# Fitting a minibinder to the strand edge of a putative thioesterase

The surface this binder covers is an exposed beta strand, flanked by loops and a neighboring helix, on a putative thioesterase from Desulfuromonadales. The strand offers backbone groups for hydrogen bonding, while its surroundings mix nonpolar patches with charged side chains. The 64-residue minibinder pairs its first strand with this edge and lays its helix alongside.

Target sequence: MARLLVPEMTPVSPDGPPQFALEGWVDTAPFEDLLGIVIESAGKGRARLSLPFVVRLAQGGGVLHGGALTTLADTAVAMAIKTLLPAGTRFATTELSTRFLAPLCRGRVTAEACVTGPQGRTFQGEATVRDEEGCEVARFTSVFRVARGQGFDE

Starting binder: GRQYELTMTVEDNAEDPDGEDYTVTLKLYDEDGVEIASASVEADDIDQIHYAKHEALLQLSQYF

Modelled complex:
Amino acid sequence: MARLLVPEMTPVSPDGPPQFALEGWVDTAPFEDLLGIVIESAGKGRARLSLPFVVRLAQGGGVLHGGALTTLADTAVAMAIKTLLPAGTRFATTELSTRFLAPLCRGRVTAEACVTGPQGRTFQGEATVRDEEGCEVARFTSVFRVARGQGFDE
Amino acid sequence: GRQYELTMTVEDNAEDPDGEDYTVTLKLYDEDGVEIASASVEADDIDQIHYAKHEALLQLSQYF
């Protein structure tokens, strides 16, 4: 969970002093904290993350916003990949696909992620996203790339 | 239920081999594979791709 060093409504100031700090390498950033994302477990290229469907996360039809589902799954893969990388390694998602299979109407939603790689700078990720009853509400795949010059340049 | 797909791709537009210049594009497809929405946001380096993705998601927010 990120520790805010300024009030939460403070405008972003990229050129100023740091405005938040993370406790560790595998940890949620302020946006993930805003969504209520919790890291349940992470290790060995796998991660399980969850969030509760609270009213702020509703889209106009009253179900969980697809952006929140995508963020949950993408973050789960990112935490899984971080368990395989040295702390401080710069990387980003360069491709993703979220297939929305069923609406999430209530309760806590959970993403289970696993990662394969590297092949050079590239990792492959996947996650299943399920409601409290075990029903798959989304399926996620992604490609992550580590920035050049960090020991993965083949 | 209706199955939608959200995809993201990142294009590297840098002219200089040592430079970074990316375009992050999100596309939303309906169950028949027809594109129903898209948004593109520029990122100046790899560290900005995350922010560009988030901005593009906000641009598509009404479709979720």
């Amino acid at each position: 969970m990120a520790r805010l060093l300024v009030p939460e409504m403070t405008p972003v100031s990229p050129d100023g002093p740091p405005q938040f700090a993370l406790e560790g390498w595998v940890d949620t950033a302020p946006f993930e904290d805003l969504l209520g994302i919790v890291i349940e477990s992470a290790g060995k290229g796998r991660a399980r993350l969850s969030l509760p469907f609270v009213v702020r996360l509703a889209q106009g039809g009253g179900v969980l916003h697809g952006g929140a589902l995508t963020t949950l799954a993408d973050t789960a893969v990112a935490m899984a990949i971080k368990t395989l990388l040295p702390a401080g390694t710069r990387f980003a998602t360069t491709e993703l696909s979220t297939r929305f299979l069923a609406p999430l109407c209530r309760g806590r939603v959970t993403a289970e992620a696993c990662v394969t790689g590297p092949q050079g700078r590239t990792f492959q990720g996947e996650a299943t996203v399920r409601d409290e009853e075990g029903c798959e509400v989304a399926r996620f795949t992604s490609v992550f790339r580590v920035a050049r010059g960090q020991g993965f340049d083949e | 239920g209706r199955q939608y797909e959200l995809t993201m791709t990142v294009e590297d537009n840098a002219e200089d081999p040592d430079g970074e210049d990316y375009t992050v594009t999100l596309k939303l497809y309906d169950e028949d594979g027809v594109e129903i929405a898209s948004a593109s946001v520029e990122a100046d380096d790899i560290d900005q791709i995350h922010y560009a993705k988030h901005e593009a998601l906000l641009q598509l927010s009404q479709y979720f």

All structures and binding effects here come from computation, not from experiment. Each variant is built on, and compared with, the working design, meaning the best one so far.

## Q3E and F64I

Together, Q3E and F64I leave computed binding about level. Near the binder's N-terminus, Glu3 rests against target Leu101 as glutamine did. At the other end, Ile64 gains a backbone hydrogen bond to target Gly66 but gives up phenylalanine's contacts with target Gln59, Gly67 and Phe100. Gain and loss may cancel, and neither replacement is kept.

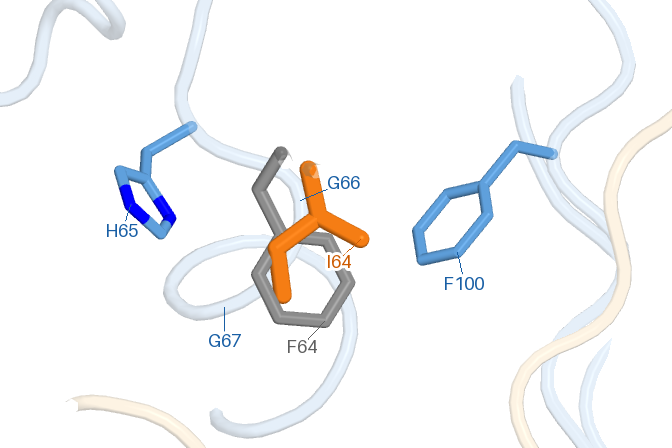
F64I beside target His65, Gly66, Gly67 and Phe100, with the old side chain gray, the new one orange and the target's residues blue. Each close-up shows one of several predicted models, with close polar atoms joined by dashes; only those that persist from model to model count as bonds in the text.

## K53P

K53P is expected to hurt. Lys53, in the binder's helix, forms a salt bridge with target Asp74, whereas proline finds no lasting partner and tends to distort helices. Binder His50 picks up a hydrogen bond to the backbone of target Phe91, but binder Ser61 loses its backbone bond to target His65. Lysine stays.

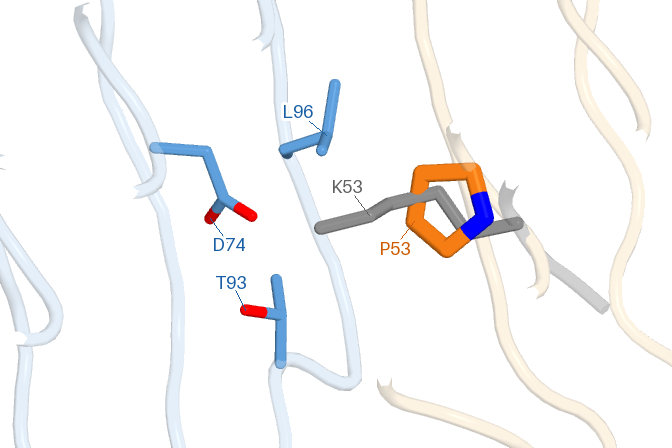
K53P with target Asp74, Thr93 and Leu96.

## E5D and K53H

With E5D and K53H, computed binding goes down. On the binder's first strand, the shorter Asp5 keeps the salt bridge to target Arg99 but loses the hydrogen bond to Ser97. His53 only grazes the target around Asp74, and binder Met8 slips off target Glu95. Either replacement could be responsible, and both are dropped.

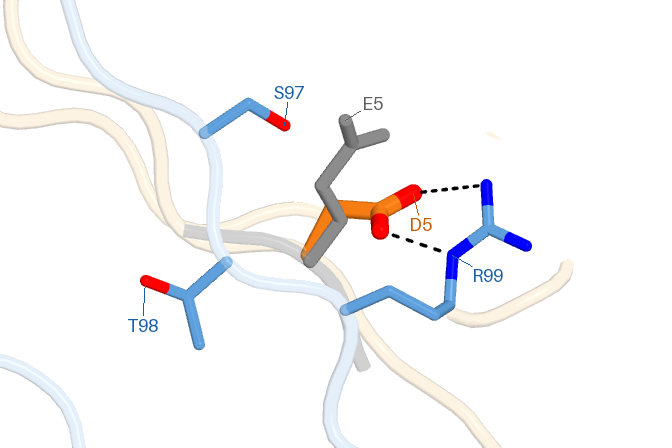
E5D with target Ser97, Thr98 and Arg99.

## V10T

The V10T variant is predicted to bind more tightly. Val10, on the binder's first strand, already pairs backbone to backbone with target Thr94 and leans against it. Threonine, similar in shape but carrying a hydroxyl, preserves those interactions and adds a hydrogen bond to the Thr94 backbone. That bond likely explains the gain, and Thr10 joins the working design.

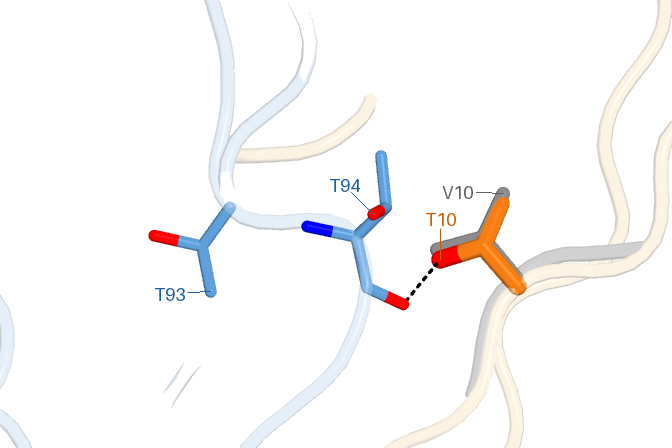
V10T with target Thr93 and Thr94.

## M8K and D47P

Combining M8K with D47P is predicted to be very harmful, leaving no reliable model of the complex. Binder Met8 had lain along the target strand from Thr93 to Leu96, and Asp47, in the binder's helix, had formed a salt bridge with target Arg90. A charge in a snug site or a proline in the helix could each be disruptive. Neither is retained.

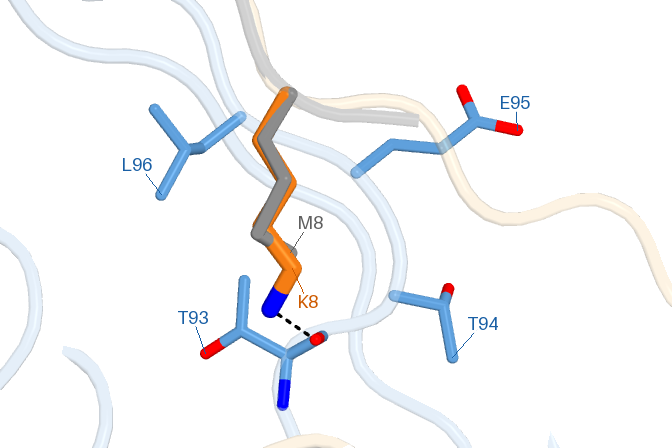
M8K with target Thr93, Thr94, Glu95 and Leu96.

## Q3E and F64L

Computed binding goes up with Q3E and F64L. Binder Glu3 stays against target Leu101. Leu64 trades a hydrogen bond to target Gln59 for a backbone bond to Gly66 and, unlike the earlier isoleucine, still reaches target Phe100, although binder Tyr4 loses its packing there. Leucine's shape may suit this spot better, but the pair does not isolate its effect. Both replacements carry forward.

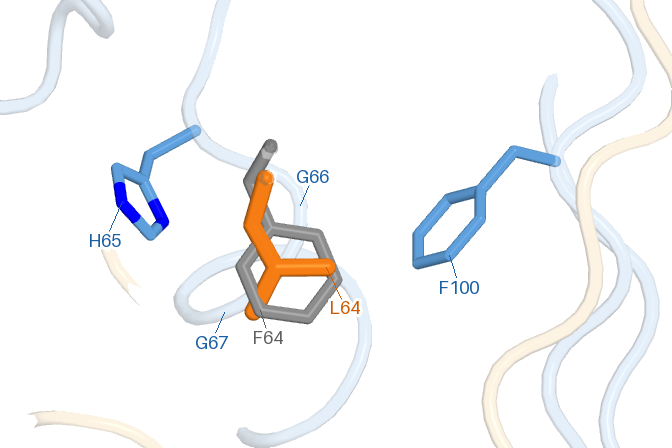
F64L with target His65, Gly66, Gly67 and Phe100.

## E3K, L6P and M8F

E3K, L6P and M8F together send computed binding sharply down, and the binder can no longer be placed with confidence. Leu6 had nestled against target Thr70 and Phe100 while pairing with the Thr98 backbone. Proline lacks the amide hydrogen used in strand pairing, making it a plausible culprit. The charge reversal near target Leu101 and the rigid ring replacing binder Met8 may also contribute. All are discarded.

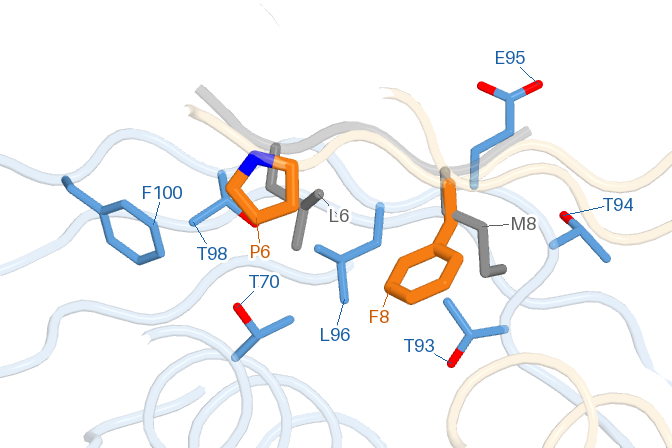
L6P and M8F with target Thr70, Thr93 through Leu96, Thr98 and Phe100.

## K53Y

K53Y is predicted to be harmless, but no improvement. The salt bridge to target Asp74 disappears, yet tyrosine settles against target Thr70 and hydrogen-bonds to Thr71. Elsewhere, binder Leu57 gains contact with target Gly67, while binder Met8 loses target Thr93. New contacts on the target helix apparently make up for the missing charge pair. The working design keeps Lys53.

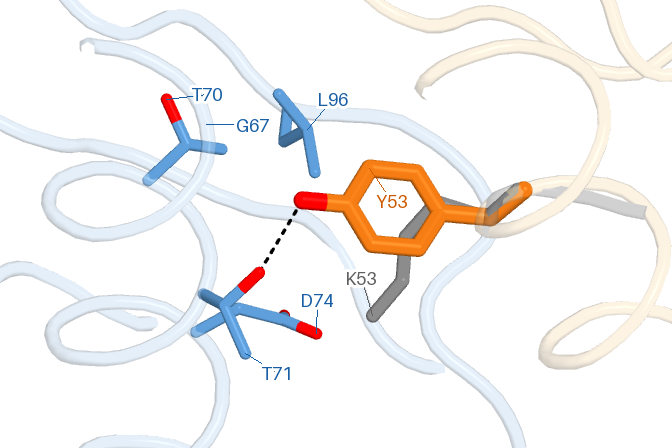
K53Y with target Gly67, Thr70, Thr71, Asp74 and Leu96.

## D12N, Y51Q and Q62P

The combination of D12N, Y51Q and Q62P is expected to help. Position 12 lies in the binder's first strand and the others in its helix, and none holds a steady contact with the target before or after. Binder Glu3 does gain packing against target Arg99, as does binder Ile46 against target Arg145. The benefit seems indirect and cannot be assigned to one replacement. All three enter the working design.

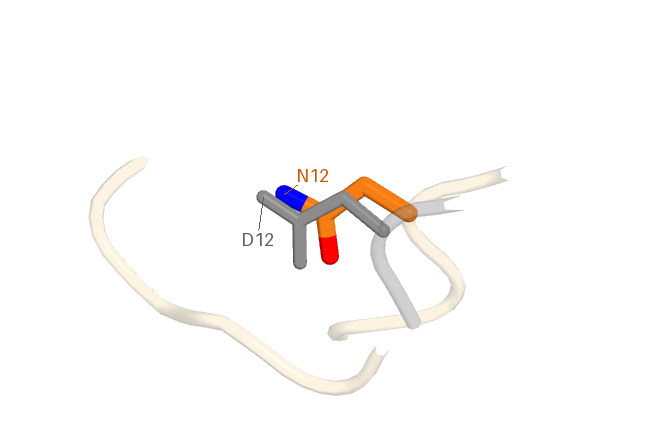
D12N, with no target residue near enough to be drawn.

## E5D, L28F and I49S

A variant carrying E5D, L28F and I49S is predicted to bind far more weakly. Asp5 forms a salt bridge with target Arg99 but again loses Ser97, while Phe28, on the binder's second strand, makes firmer contact with target Phe100. In the helix, the small, polar Ser49 hardly reaches target Ala92, which isoleucine had covered. Binder His50 moves against Ala92, and binder Ile46 loses target Arg145. Poorer nonpolar packing is one plausible cause, and the set is dropped.

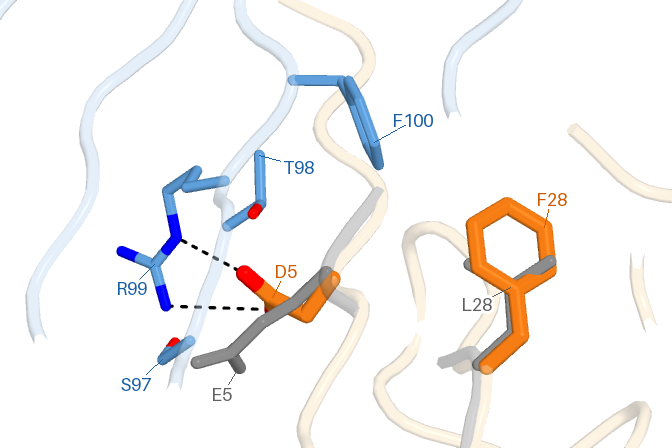
E5D and L28F with target Ser97, Thr98, Arg99 and Phe100.

## T7V

T7V makes little difference to computed binding. Threonine and valine both suit a strand, and at this binder position both merely brush target Leu96 and Ser97. The hydroxyl seems to matter little here, in contrast to position 10. Thr7 remains.

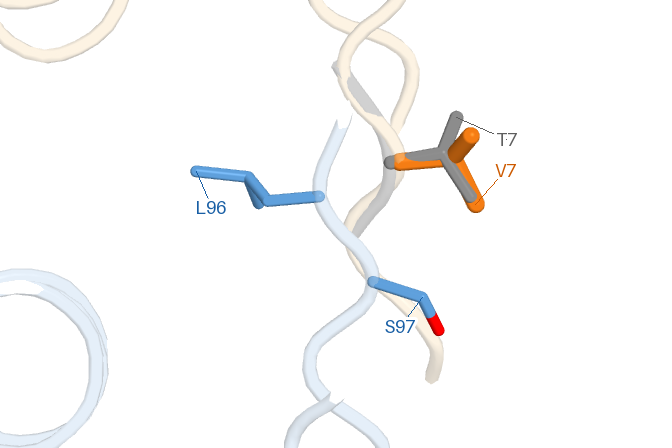
T7V with target Leu96 and Ser97.

## T10V, Q51Y and L64F

Restoring starting residues through T10V, Q51Y and L64F is expected to hurt badly. Val10 gives up the extra hydrogen bond to target Thr94, consistent with threonine's earlier benefit. Binder position 51 still has no steady partner, and Phe64 keeps leucine's contacts while adding target Gly67. The contacts only partly explain so large a drop, and the working design is unchanged.

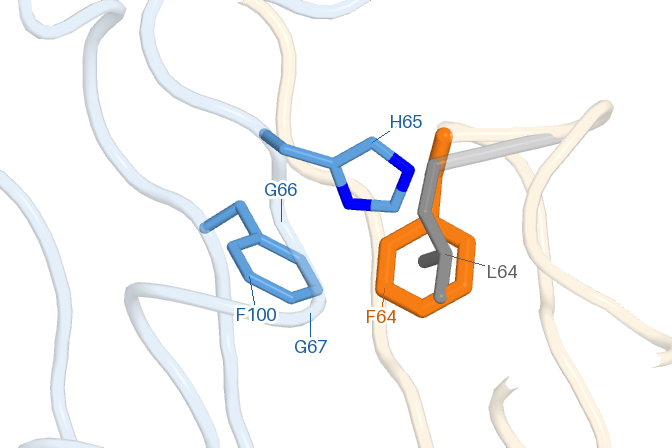
L64F with target His65, Gly66, Gly67 and Phe100.

## L64F

On its own, L64F is predicted to be harmful. Phenylalanine adds contact with target Gly67 but exchanges the Gly66 backbone bond for one to target Gln59, and binder Glu3 loses its packing against target Arg99. Leucine therefore stays. The Gly66 bond is unlikely to be the whole reason, since Ile64 and the preceding variant's Phe64 both make it in designs that show no gain.

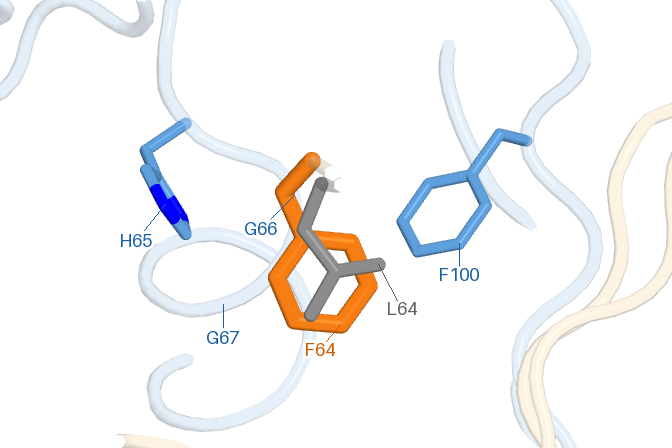
L64F as a single replacement, beside target His65, Gly66, Gly67 and Phe100.

## Y4R

Computed binding holds steady with Y4R. This residue, at the start of the binder's first strand, hydrogen-bonds to target Phe100 through its backbone, which arginine does just as tyrosine did. The replacement is not adopted.

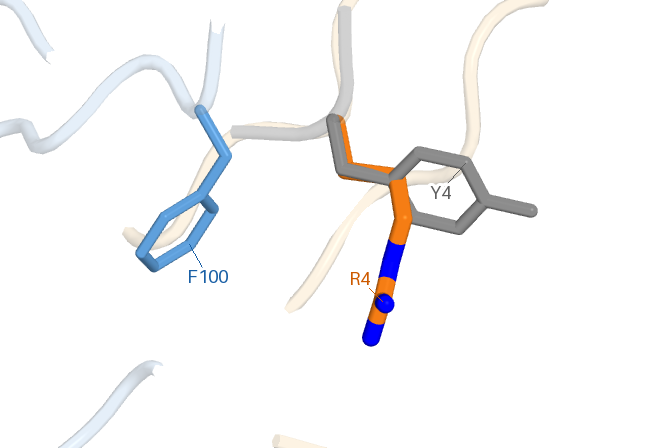
Y4R with target Phe100.

## Y4V

Y4V is predicted to be neutral too. Valine keeps the backbone bond and adds packing against target Phe100, with no evident benefit. Aromatic, charged and branched side chains all fare alike, suggesting that the backbone does the work here. Tyr4 stays.

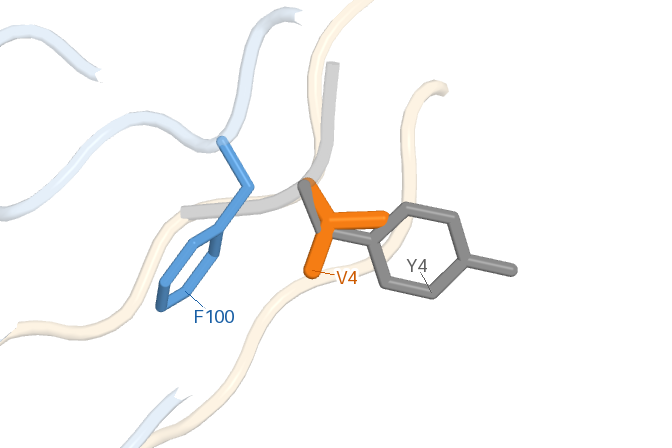
Y4V with target Phe100.

## I46K, D47S and I49E

With I46K, D47S and I49E, computed binding goes down steeply. At this end of the binder's helix, Lys46 keeps contact with target Ala147 but loses Ala92 and Arg145. Ser47 forfeits the salt bridge to target Arg90, and Glu49 only skims target Ala92 and Thr93. Charged groups probably make poor cover for the patch around Ala92, though the lost salt bridge may share the blame. None is kept.

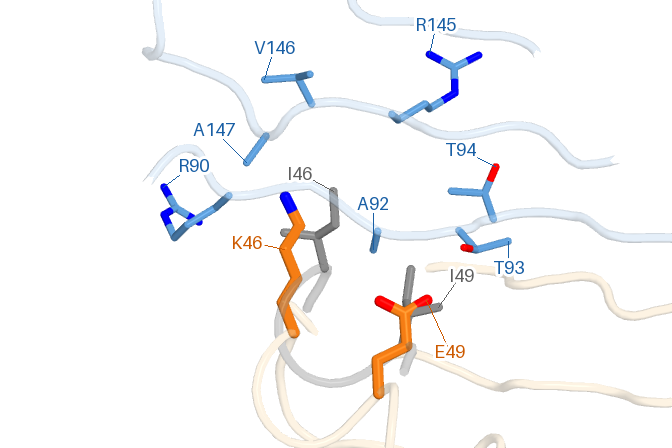
I46K and I49E with target Arg90, Ala92 through Thr94, and Arg145 through Ala147.

## L57Y

The L57Y variant is predicted to bind more weakly. Leu57, in the binder's helix, lightly touches target Thr71, whereas tyrosine presses against Thr70. The added contact does not explain the decline, although the larger ring may crowd the space between the helices. Leucine is retained.

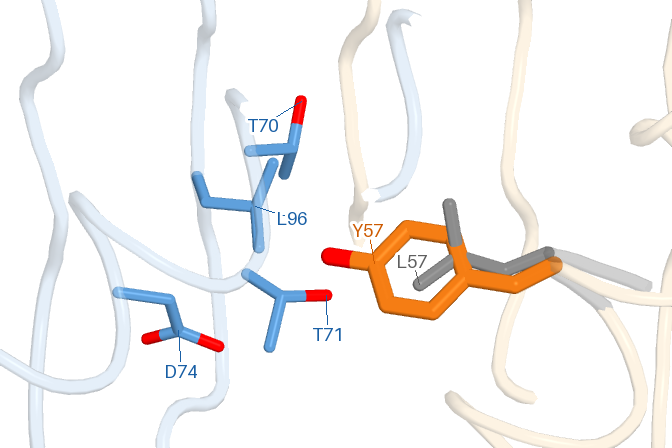
L57Y with target Thr70, Thr71, Asp74 and Leu96.

## M8V

M8V alone is expected to hurt a great deal. Valine maintains the backbone bond and packing with target Leu96, but loses methionine's contacts with Thr93, Thr94 and Glu95. Because strand pairing survives, the loss points to the reach of the long, flexible side chain. Met8 stays.

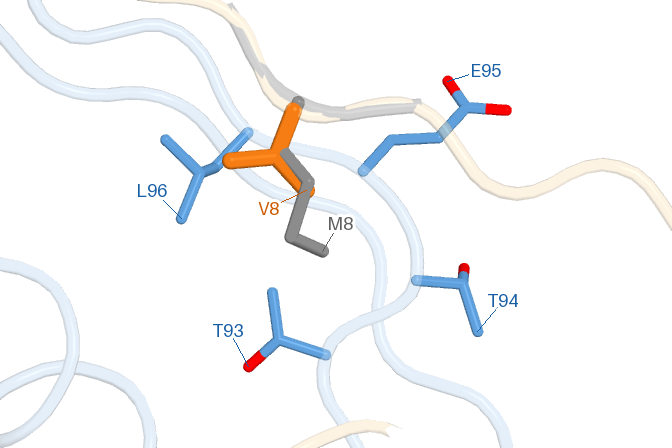
M8V with target Thr93, Thr94, Glu95 and Leu96.

## T9H and H54Y

T9H and H54Y together leave predicted binding essentially unchanged. On the binder's strand, His9 rests against and hydrogen-bonds to target Glu95, which threonine scarcely reached. In the helix, Tyr54 keeps histidine's contact with target Phe31 and adds Thr71. The cost of pulling polar groups out of water may offset these additions. Neither is carried forward.

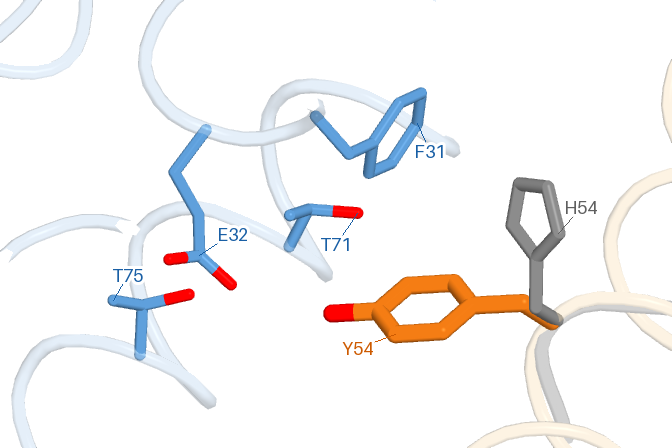
H54Y with target Phe31, Glu32, Thr71 and Thr75.

## The design with Q3E, V10T, D12N, Y51Q, Q62P and F64L

The best design overall carries these six replacements. It is predicted to bind far more tightly than the starting binder, and its interface is modelled with confidence.

Final binder: GREYELTMTTENNAEDPDGEDYTVTLKLYDEDGVEIASASVEADDIDQIHQAKHEALLQLSPYL

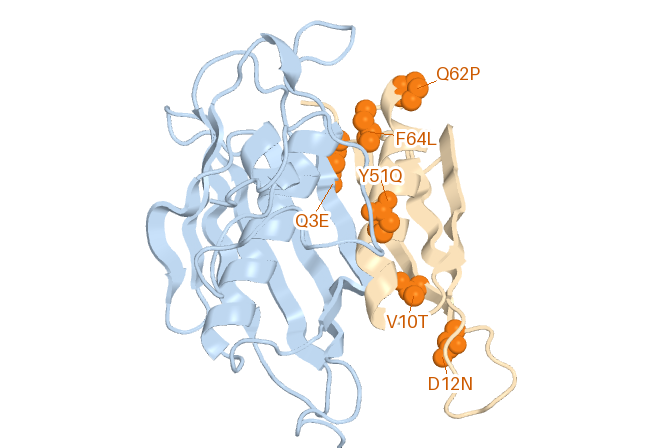
The whole final complex, with the target pale blue, the binder pale orange and side chains that differ from the start as orange spheres.

## What this target wants from a binder

The predictions favor an unbroken strand in which binder positions 4, 6, 8 and 10 pair with target Phe100, Thr98, Leu96 and Thr94. Position 4 tolerates varied side chains, and Leu6 supplies nonpolar packing. The clearest preferences are for long, flexible methionine at 8 and for threonine, with its hydroxyl, at 10. Between these pairing positions, Glu5 reaches target Ser97 where aspartate does not.

Along the binder's helix, the favored designs keep nonpolar Ile46 and Ile49 over target Ala92 and acidic Asp47 beside target Arg90, although these were only changed in combinations. Position 53 appears to need a side chain that engages the target helix, as lysine and tyrosine do, while a ring at 54 meets target Phe31. Leucine is favored over tyrosine at 57 and over phenylalanine at 64, where it joins binder Ser61 against target His65.

The predictions argue against shortening Met8, putting polar residues over target Ala92, and placing proline in the pairing strand or at the helix's contact positions, though it is accommodated at binder position 62. Extra contacts alone are no guarantee of better computed binding.